Researcher: The target is a secreted protein from Thalassomonas, possibly just one domain of it: MSYSPVASALIALLACQDSAILQIAKASTPEKKAYFQRQEAKIMCCFLDLLNELSEEGQQQILKVVKVEI

The starting nanobody, numbered sequentially along its chain, is: QVQLVESGGGLVQPGGSLRLSCAASGFTISDYRMSWVRQAPGEGFEWVSSIFPDGLTFDGDSAKGRFTTSRDDAKNTLYLQMSNLQPEDTGVYYCATRDNDDDPRYPYSWGQGTQVTVSS

The predicted pose of the binder on its target:
Amino acid sequence: MSYSPVASALIALLACQDSAILQIAKASTPEKKAYFQRQEAKIMCCFLDLLNELSEEGQQQILKVVKVEI
Amino acid sequence: QVQLVESGGGLVQPGGSLRLSCAASGFTISDYRMSWVRQAPGEGFEWVSSIFPDGLTFDGDSAKGRFTTSRDDAKNTLYLQMSNLQPEDTGVYYCATRDNDDDPRYPYSWGQGTQVTVSS
């Protein structure tokens, strides 16, 4: 995980997400803001595409899931 | 600590409606982009929708025209109103946000999920 292709791609997606967030903050018009918001939301799709290529064990290792048992 | 708890799932007939809730604690949801994600049994994860701090929403293809994402900031709670549900909508629904912790192994915080089952 620390140097796997999937880990490297996840790090790159986080950097892309940070760039999109900066563009949202810099946007001079509502149309530009909405465009970058859509791009930032689509990074979740890319993340899920990568996640879906992993085994169930690999998916669990990447997901931060809080279990509540009553 | 960040915690997300989904609820409101259940068994419905095709064409039915459900409203899912995601109660958040440890952070203010109106400061972050929040998302709904689902996973059908034996299938991959699918993005459903996202809502931004300014209230603007974006929907995945499966949600367009049928699902509405909203937020109650006073209750720190995210909602997904689902209508015209079909068997293909069956799955576990999670709410998720980007975790601002600096641990790349866990880039998102997710809840336990709530089961939605659509069957006649």
């Amino acid at each position: 995980m620390s140097y796997s292709p999937v880990a490297s791609a996840l790090i790159a997606l986080l950097a892309c997400q940070d760039s999109a967030i900066l563009q949202i903050a810099k946007a001079s018009t509502p149309e530009k803001k909405a465009y970058f918001q859509r791009q930032e939301a689509k990074i979740m799709c890319c993340f899920l595409d990568l996640l879906n290529e992993l085994s169930e064990e690999g998916q669990q290792q990447i997901l931060k899931v809080v279990k509540v048992e009553i | 600590q960040v915690q997300l708890v989904e609820s409101g799932g259940g068994l419905v007939q095709p064409g039915g409606s459900l409203r899912l809730s995601c109660a958040a604690s440890g952070f203010t949801i109106s400061d972050y982009r929040m998302s709904w994600v689902r996973q059908a049994p034996g299938e991959g994860f699918e993005w459903v929708s996202s809502i931004f701090p300014d209230g603007l929403t974006f929907d995945g293809d499966s949600a367009k025209g049928r699902f509405t994402t909203s937020r109650d900031d006073a209750k720190n709670t995210l909602y997904l109103q689902m209508s015209n549900l079909q068997p293909e909508d069956t799955g576990v629904y999670y709410c998720a946000t980007r975790d601002n912790d600096d641990d790349p192994r866990y880039p998102y915080s997710w809840g336990q999920g709530t089961q939605v089952t659509v069957s006649s």

Modeller: All structures and shifts in binding discussed here are computed predictions, unconfirmed by measurement.

Researcher: What is your best estimate: does Y106W, in the binder's CDR3, strengthen, weaken or preserve binding?

Modeller: Preserves it, by this prediction. Y106 lies against target L63 and K64, whereas the larger tryptophan reaches target L14, V66, K67 and I70. The pose shifts and contacts disappear elsewhere, including binder D54's salt bridge to target K33, so gains and losses may cancel. The starting design remains the reference, our best so far.

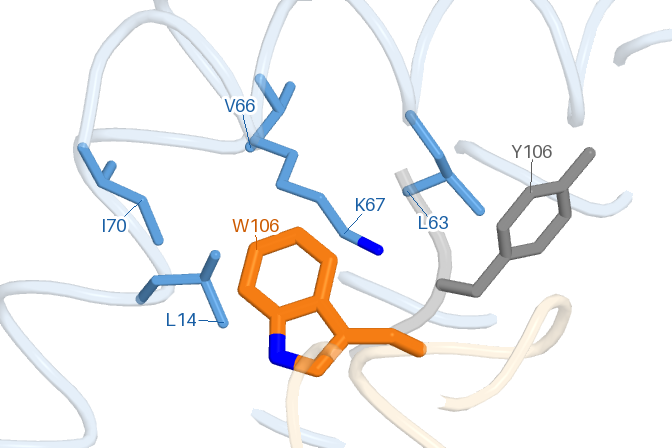
Y106W, with the old binder laid onto the new pose, showing the old side chain in gray, the new in orange and target L14, L63, V66, K67 and I70 in blue. Only one of the repeated predictions is pictured each time, with dashes for its possible hydrogen bonds; only those that persist from model to model count as bonds in the text.

Researcher: Classify the effect of D54Q/P107D on binding as increased, decreased or unchanged.

Modeller: Greatly decreased, as predicted. In the reference, D54 in CDR2 forms a salt bridge with target K33 and a hydrogen bond with Q37, while P107 in CDR3 rests on target L14 and F47. The variant cannot be placed reliably, so its contacts are unknown. Removing a paired charge and adding one beside hydrophobic residues could both hurt. The reference stays.

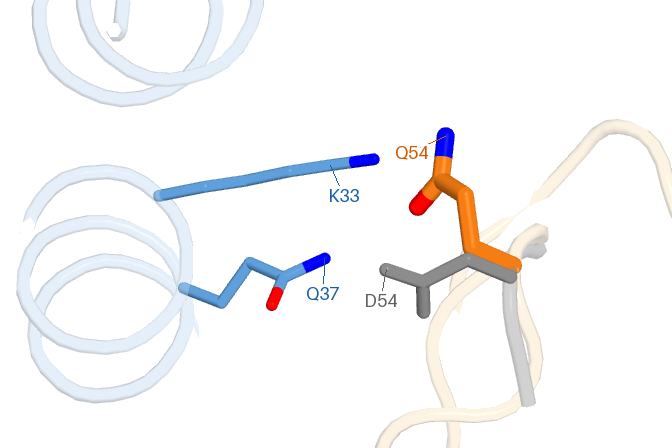
D54Q near target K33 and Q37, with the variant laid onto the earlier design's pose.

Researcher: How would you describe the impact of F58I, in CDR2?

Modeller: Negligible, the prediction suggests. Isoleucine keeps phenylalanine's contacts with target Q37 and R38 and trades A34 for A41, while a shift in pose adds and removes packing elsewhere. The aromatic ring appears dispensable, but the change is not kept.

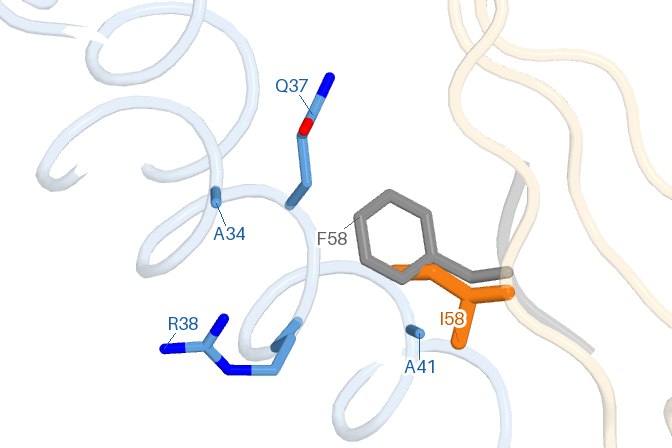
F58I beside target A34, Q37, R38 and A41.

Researcher: I only have budget for variants expected to improve binding. Does F52Y/L56T/F58L/Y106W qualify?

Modeller: It qualifies; predicted binding goes up. In CDR2, F52 sits against target Q37, E40 and A41. Tyrosine meets target I24, Q37 and E40 and adds hydrogen bonds to E40 and the backbone of Q37. Binder position 56 moves from target A34 to Q37, L58 retains target Q37 and R38, and W106 only grazes target L14 in the shifted pose. Tyrosine's hydroxyl plausibly suits this polar patch, though no single change can take the credit. This becomes the reference.

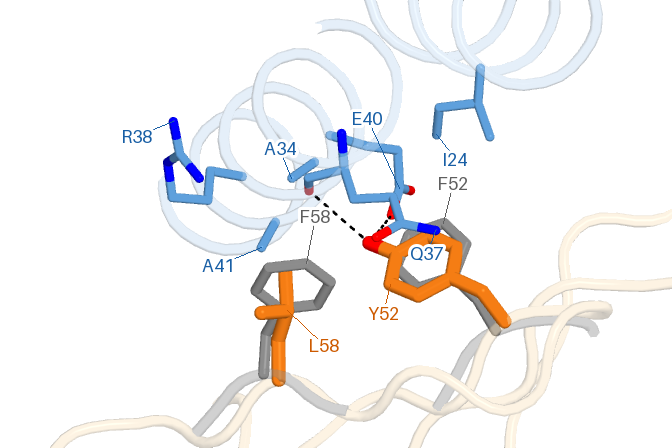
F52Y and F58L with target I24, A34, Q37, R38, E40 and A41.

Researcher: Does R33N/Y52S/P107R/Y108H leave binding intact?

Modeller: No, it severely impairs predicted binding. R33 in CDR1 has a salt bridge to target E40, which asparagine reduces to a hydrogen bond, and S52 holds none of tyrosine's contacts. As the pose shifts, binder position 107 leaves target V66 and merely brushes L14, while position 108 swaps a hydrogen bond to target Q17 for a backbone one to K64. The weakened hold around target E40 is a likely cause. The reference stands.

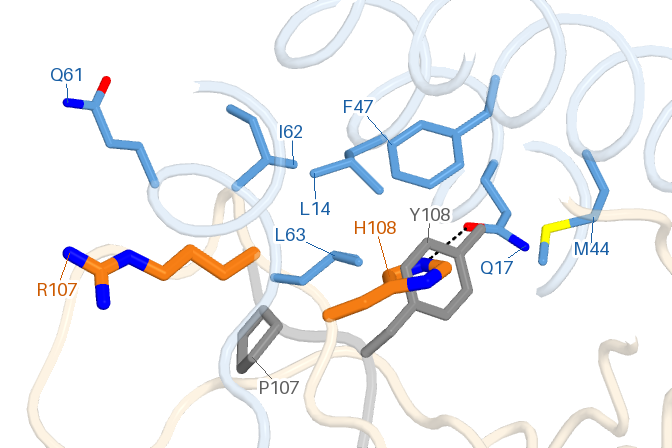
Y108H and P107R with target L14, Q17, M44, F47 and Q61 to L63.

Researcher: Is N100L an improvement or a regression over the reference?

Modeller: Neither; it is predicted to perform on par. This CDR3 position makes no lasting target contact as asparagine or leucine, so the added hydrophobic surface seems to find no partner. N100 stays.

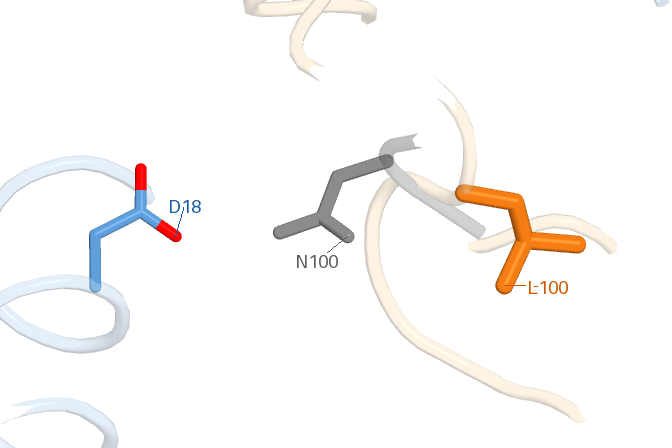
N100L shown with target D18.

Researcher: Would you estimate that R98W strengthens, weakens or preserves binding?

Modeller: Preserves it, by the computed estimate. R98 in CDR3 touches target L14 and forms a salt bridge with D18. Tryptophan gives up the charge pair but spreads across target L14, Q17, D18 and I21, which may compensate. The reference keeps R98.

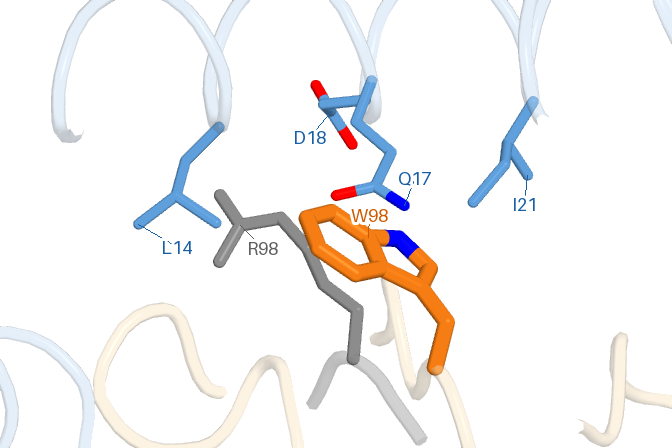
R98W with target L14, Q17, D18 and I21.

Researcher: Is binding increased, decreased or unchanged with Y108S?

Modeller: Increased, as modelled. Y108 in CDR3 lies against target L14, M44 and F47 and hydrogen-bonds to Q17, whereas serine only skims target V66 and K67. The pose shifts, and binder R98 picks up a hydrogen bond to target Q17. The lost packing does not explain a gain; perhaps a smaller residue lets the loop settle differently. Y108S joins the reference.

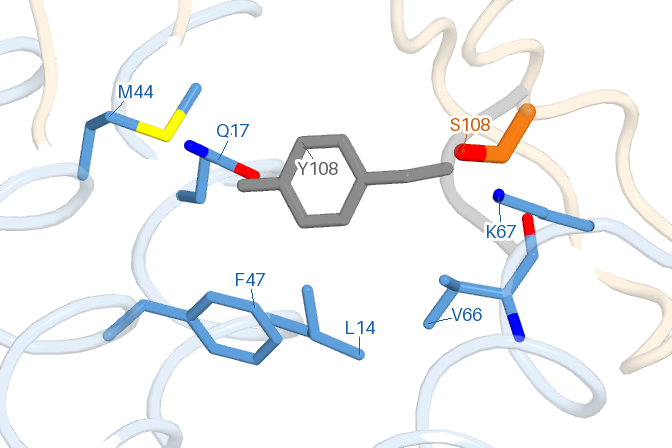
Y108S with target L14, Q17, M44, F47, V66 and K67.

Researcher: What impact does T56L/P104G have on binding?

Modeller: Strongly negative, according to the prediction. Binder position 56 touches target Q37 with either side chain, and position 104 has no stable contact before or after, so the contacts offer no explanation. Replacing rigid proline with flexible glycine might loosen CDR3, but this step does not separate the changes. Neither is kept.

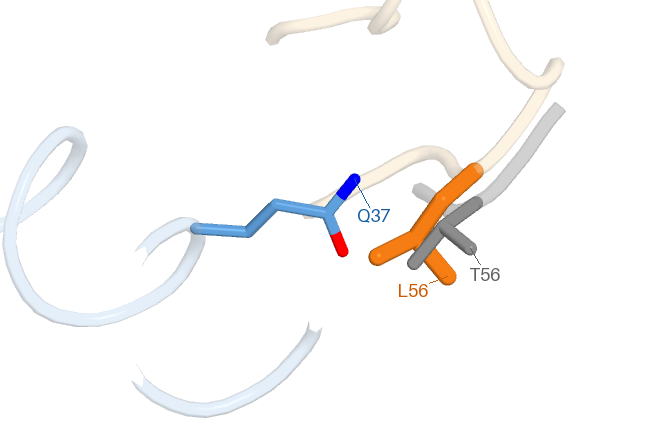
T56L beside target Q37.

Researcher: Does D99S/P107V qualify for my budget?

Modeller: It does; computed binding goes up. Binder position 99 loses a faint contact with target D18, and position 107, previously without a steady partner, just reaches target K67. More happens elsewhere in CDR3: W106 now lies on target D18 and I21, and R98 adds packing against target D18 while losing its hydrogen bond to Q17. Removing a negative charge near target D18, or freeing the backbone from proline, may let the loop fit better. Both changes enter the reference.

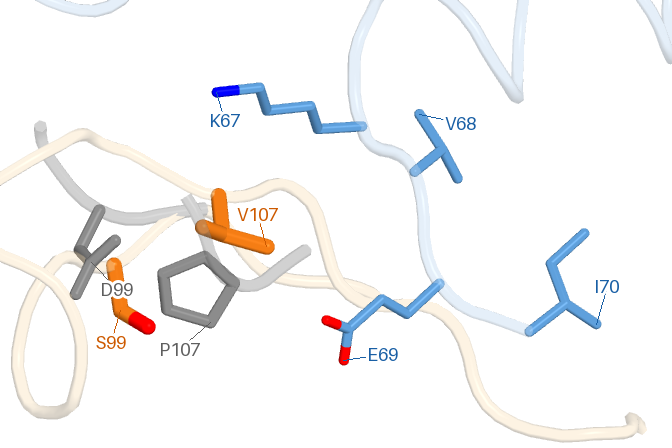
P107V and D99S with target K67, V68, E69 and I70.

Researcher: Does binding survive R33N/Y52H/D54E/S108V intact?

Modeller: No, it is predicted to be impaired. N33 loses the salt bridge to target E40, and E54 loses the links to target K33 and Q37 despite keeping its charge. H52 still hydrogen-bonds to target E40, but no longer to Q37. In the shifted pose, V108 gains backbone hydrogen bonds to target I62 and K64 and touches L63, apparently too little compensation. The reference is unchanged.

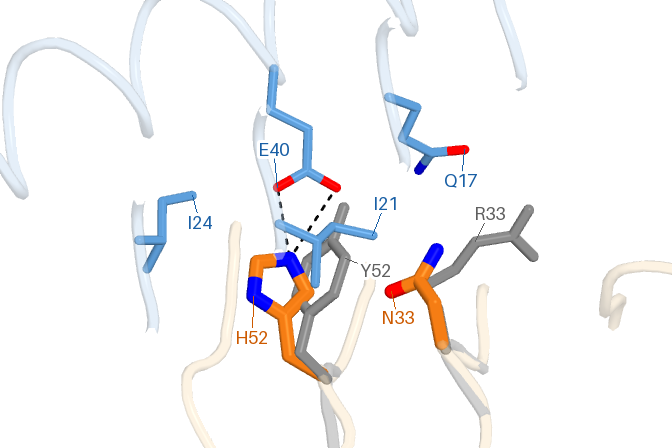
Y52H and R33N with target Q17, I21, I24 and E40, the old binder laid onto the new pose.

Researcher: Is R33F/R98M/V107Y/S109K an improvement or a regression?

Modeller: A large predicted regression. F33 still touches target E40, and M98 moves to target Q17 and M44, but neither can form arginine's salt bridge. With the pose shifted, Y107 reaches target L14 and A15, and K109 reaches target V68. This packing seems a poor exchange for the charge pairs with target E40 and D18. None of the changes carries forward.

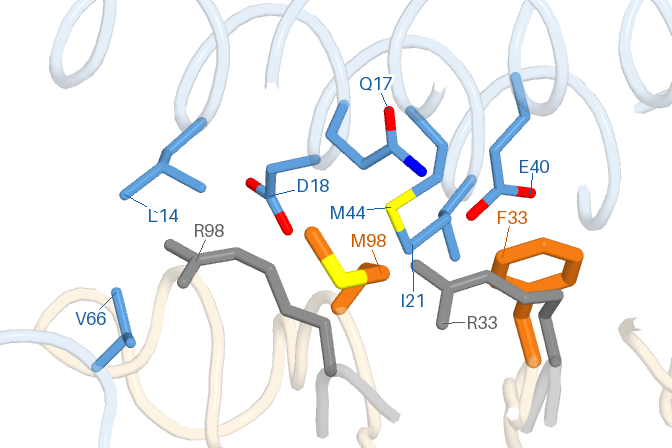
R98M and R33F with target L14, Q17, D18, I21, E40 and M44.

Researcher: Your best estimate for D54E/R98L/R105K/S108N: does it strengthen, weaken or preserve binding?

Modeller: Weakens it, by this prediction. The longer E54 keeps the hydrogen bond to target Q37 but loses the salt bridge to K33. L98 leaves target L14 and D18 for M44 and F47. Binder position 105 still has no steady partner, and 108 remains marginal. The pose shifts, and binder W106 comes off target D18, I21 and L22. Any of these losses could contribute, and the reference holds.

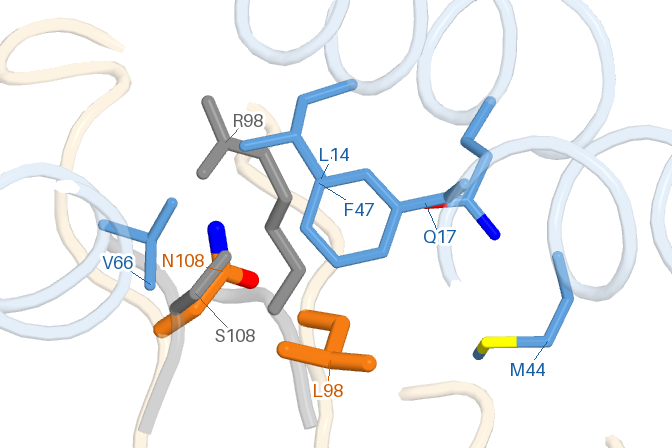
R98L and S108N with target L14, Q17, M44, F47 and V66, the old binder laid onto the new pose.

Researcher: Classify binding with R33G as increased, decreased or unchanged.

Modeller: Sharply decreased, as computed. Glycine has no side chain to replace arginine's packing and salt bridge with target E40. The pose shifts, and binder W106 loses target I21 and L22, although R98 gains contacts. As a lone change, this is the clearest sign that binder R33 anchors the interface. It stays.

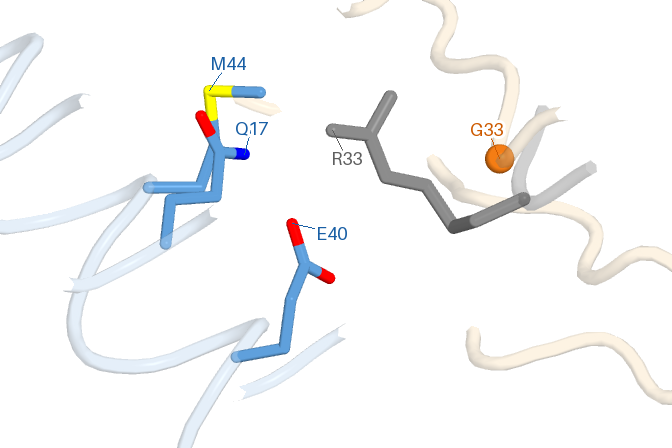
R33G with target Q17, E40 and M44.

Researcher: How would you describe the impact of R33S/S35M/D54F/S109P?

Modeller: Very negative, the prediction indicates. S33 touches target I21 in place of E40, and F54 loses target K33 and Q37. In CDR1, M35 makes fuller contact with target M44 than serine does, and P109 brushes target V66. The shifted pose also costs binder Y52 its bond to the target Q37 backbone. Modest hydrophobic gains apparently cannot replace those polar links, so the reference remains.

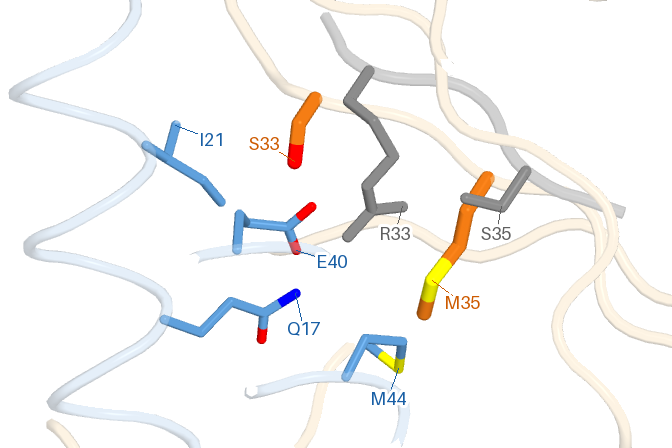
R33S and S35M with target Q17, I21, E40 and M44.

Researcher: Is R98Y an improvement or a regression over the reference?

Modeller: A regression, as modelled. Tyrosine lies against target Q17, D18 and I21 and replaces the salt bridge to D18 with hydrogen bonds, while binder W106 loses target I21 and L22. The two rings may compete for this patch. That would fit R98W being tolerated in an earlier reference, where W106 does not sit there. R98 is retained.

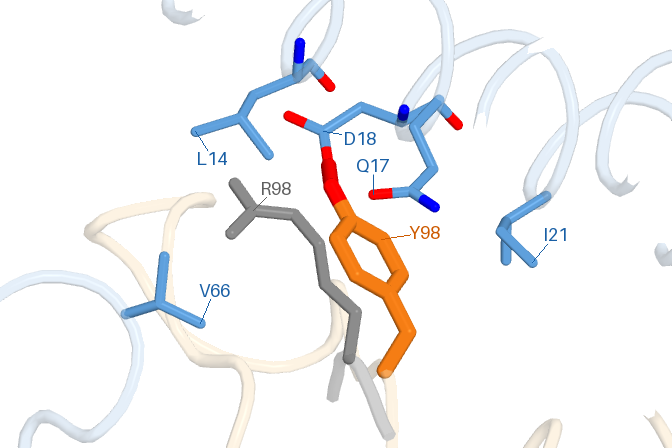
R98Y with target L14, Q17, D18, I21 and V66.

Researcher: Which design is best overall?

Modeller: The one carrying F52Y/L56T/F58L/D99S/Y106W/P107V/Y108S. It is predicted to bind far better than the start, with a confidently modelled interface. Its sequence is: QVQLVESGGGLVQPGGSLRLSCAASGFTISDYRMSWVRQAPGEGFEWVSSIYPDGTTLDGDSAKGRFTTSRDDAKNTLYLQMSNLQPEDTGVYYCATRSNDDDPRWVSSWGQGTQVTVSS

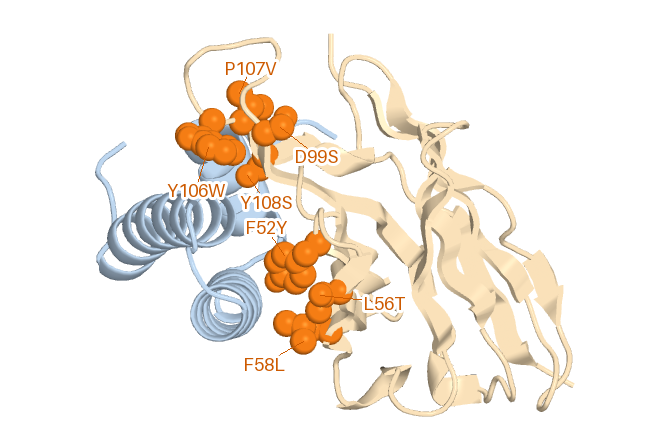
The whole final complex, with the target pale blue, the binder pale orange and side chains that differ from the start as orange spheres.

Researcher: What does this target want from a binder?

Modeller: The predictions favor matched charges along its helices: binder R33 against target E40 most clearly, then R98 against target D18 and D54 against target K33, though D54 is only ever changed alongside other residues. They also favor a design with tyrosine at binder position 52, packing and hydrogen-bonding at target Q37 and E40. Beside it, T56 meets target Q37, and an aliphatic side chain seems sufficient at 58.

Much of the modelled hydrophobic contact comes from binder framework residues V37, F45, W47 and W110, which cover target A41, M44, C45, L48 and L51, although no step tests them. In CDR3, the favored arrangement has a small serine at 108, the S99/V107 pair, and W106 lying across target D18, I21 and L22.

The predictions argue against removing binder R33, trading several salt bridges for packing, or placing a ring at 98 once W106 occupies the neighboring patch. They also disfavor T56L/P104G, a reminder that unchanged contacts do not guarantee unchanged predicted binding.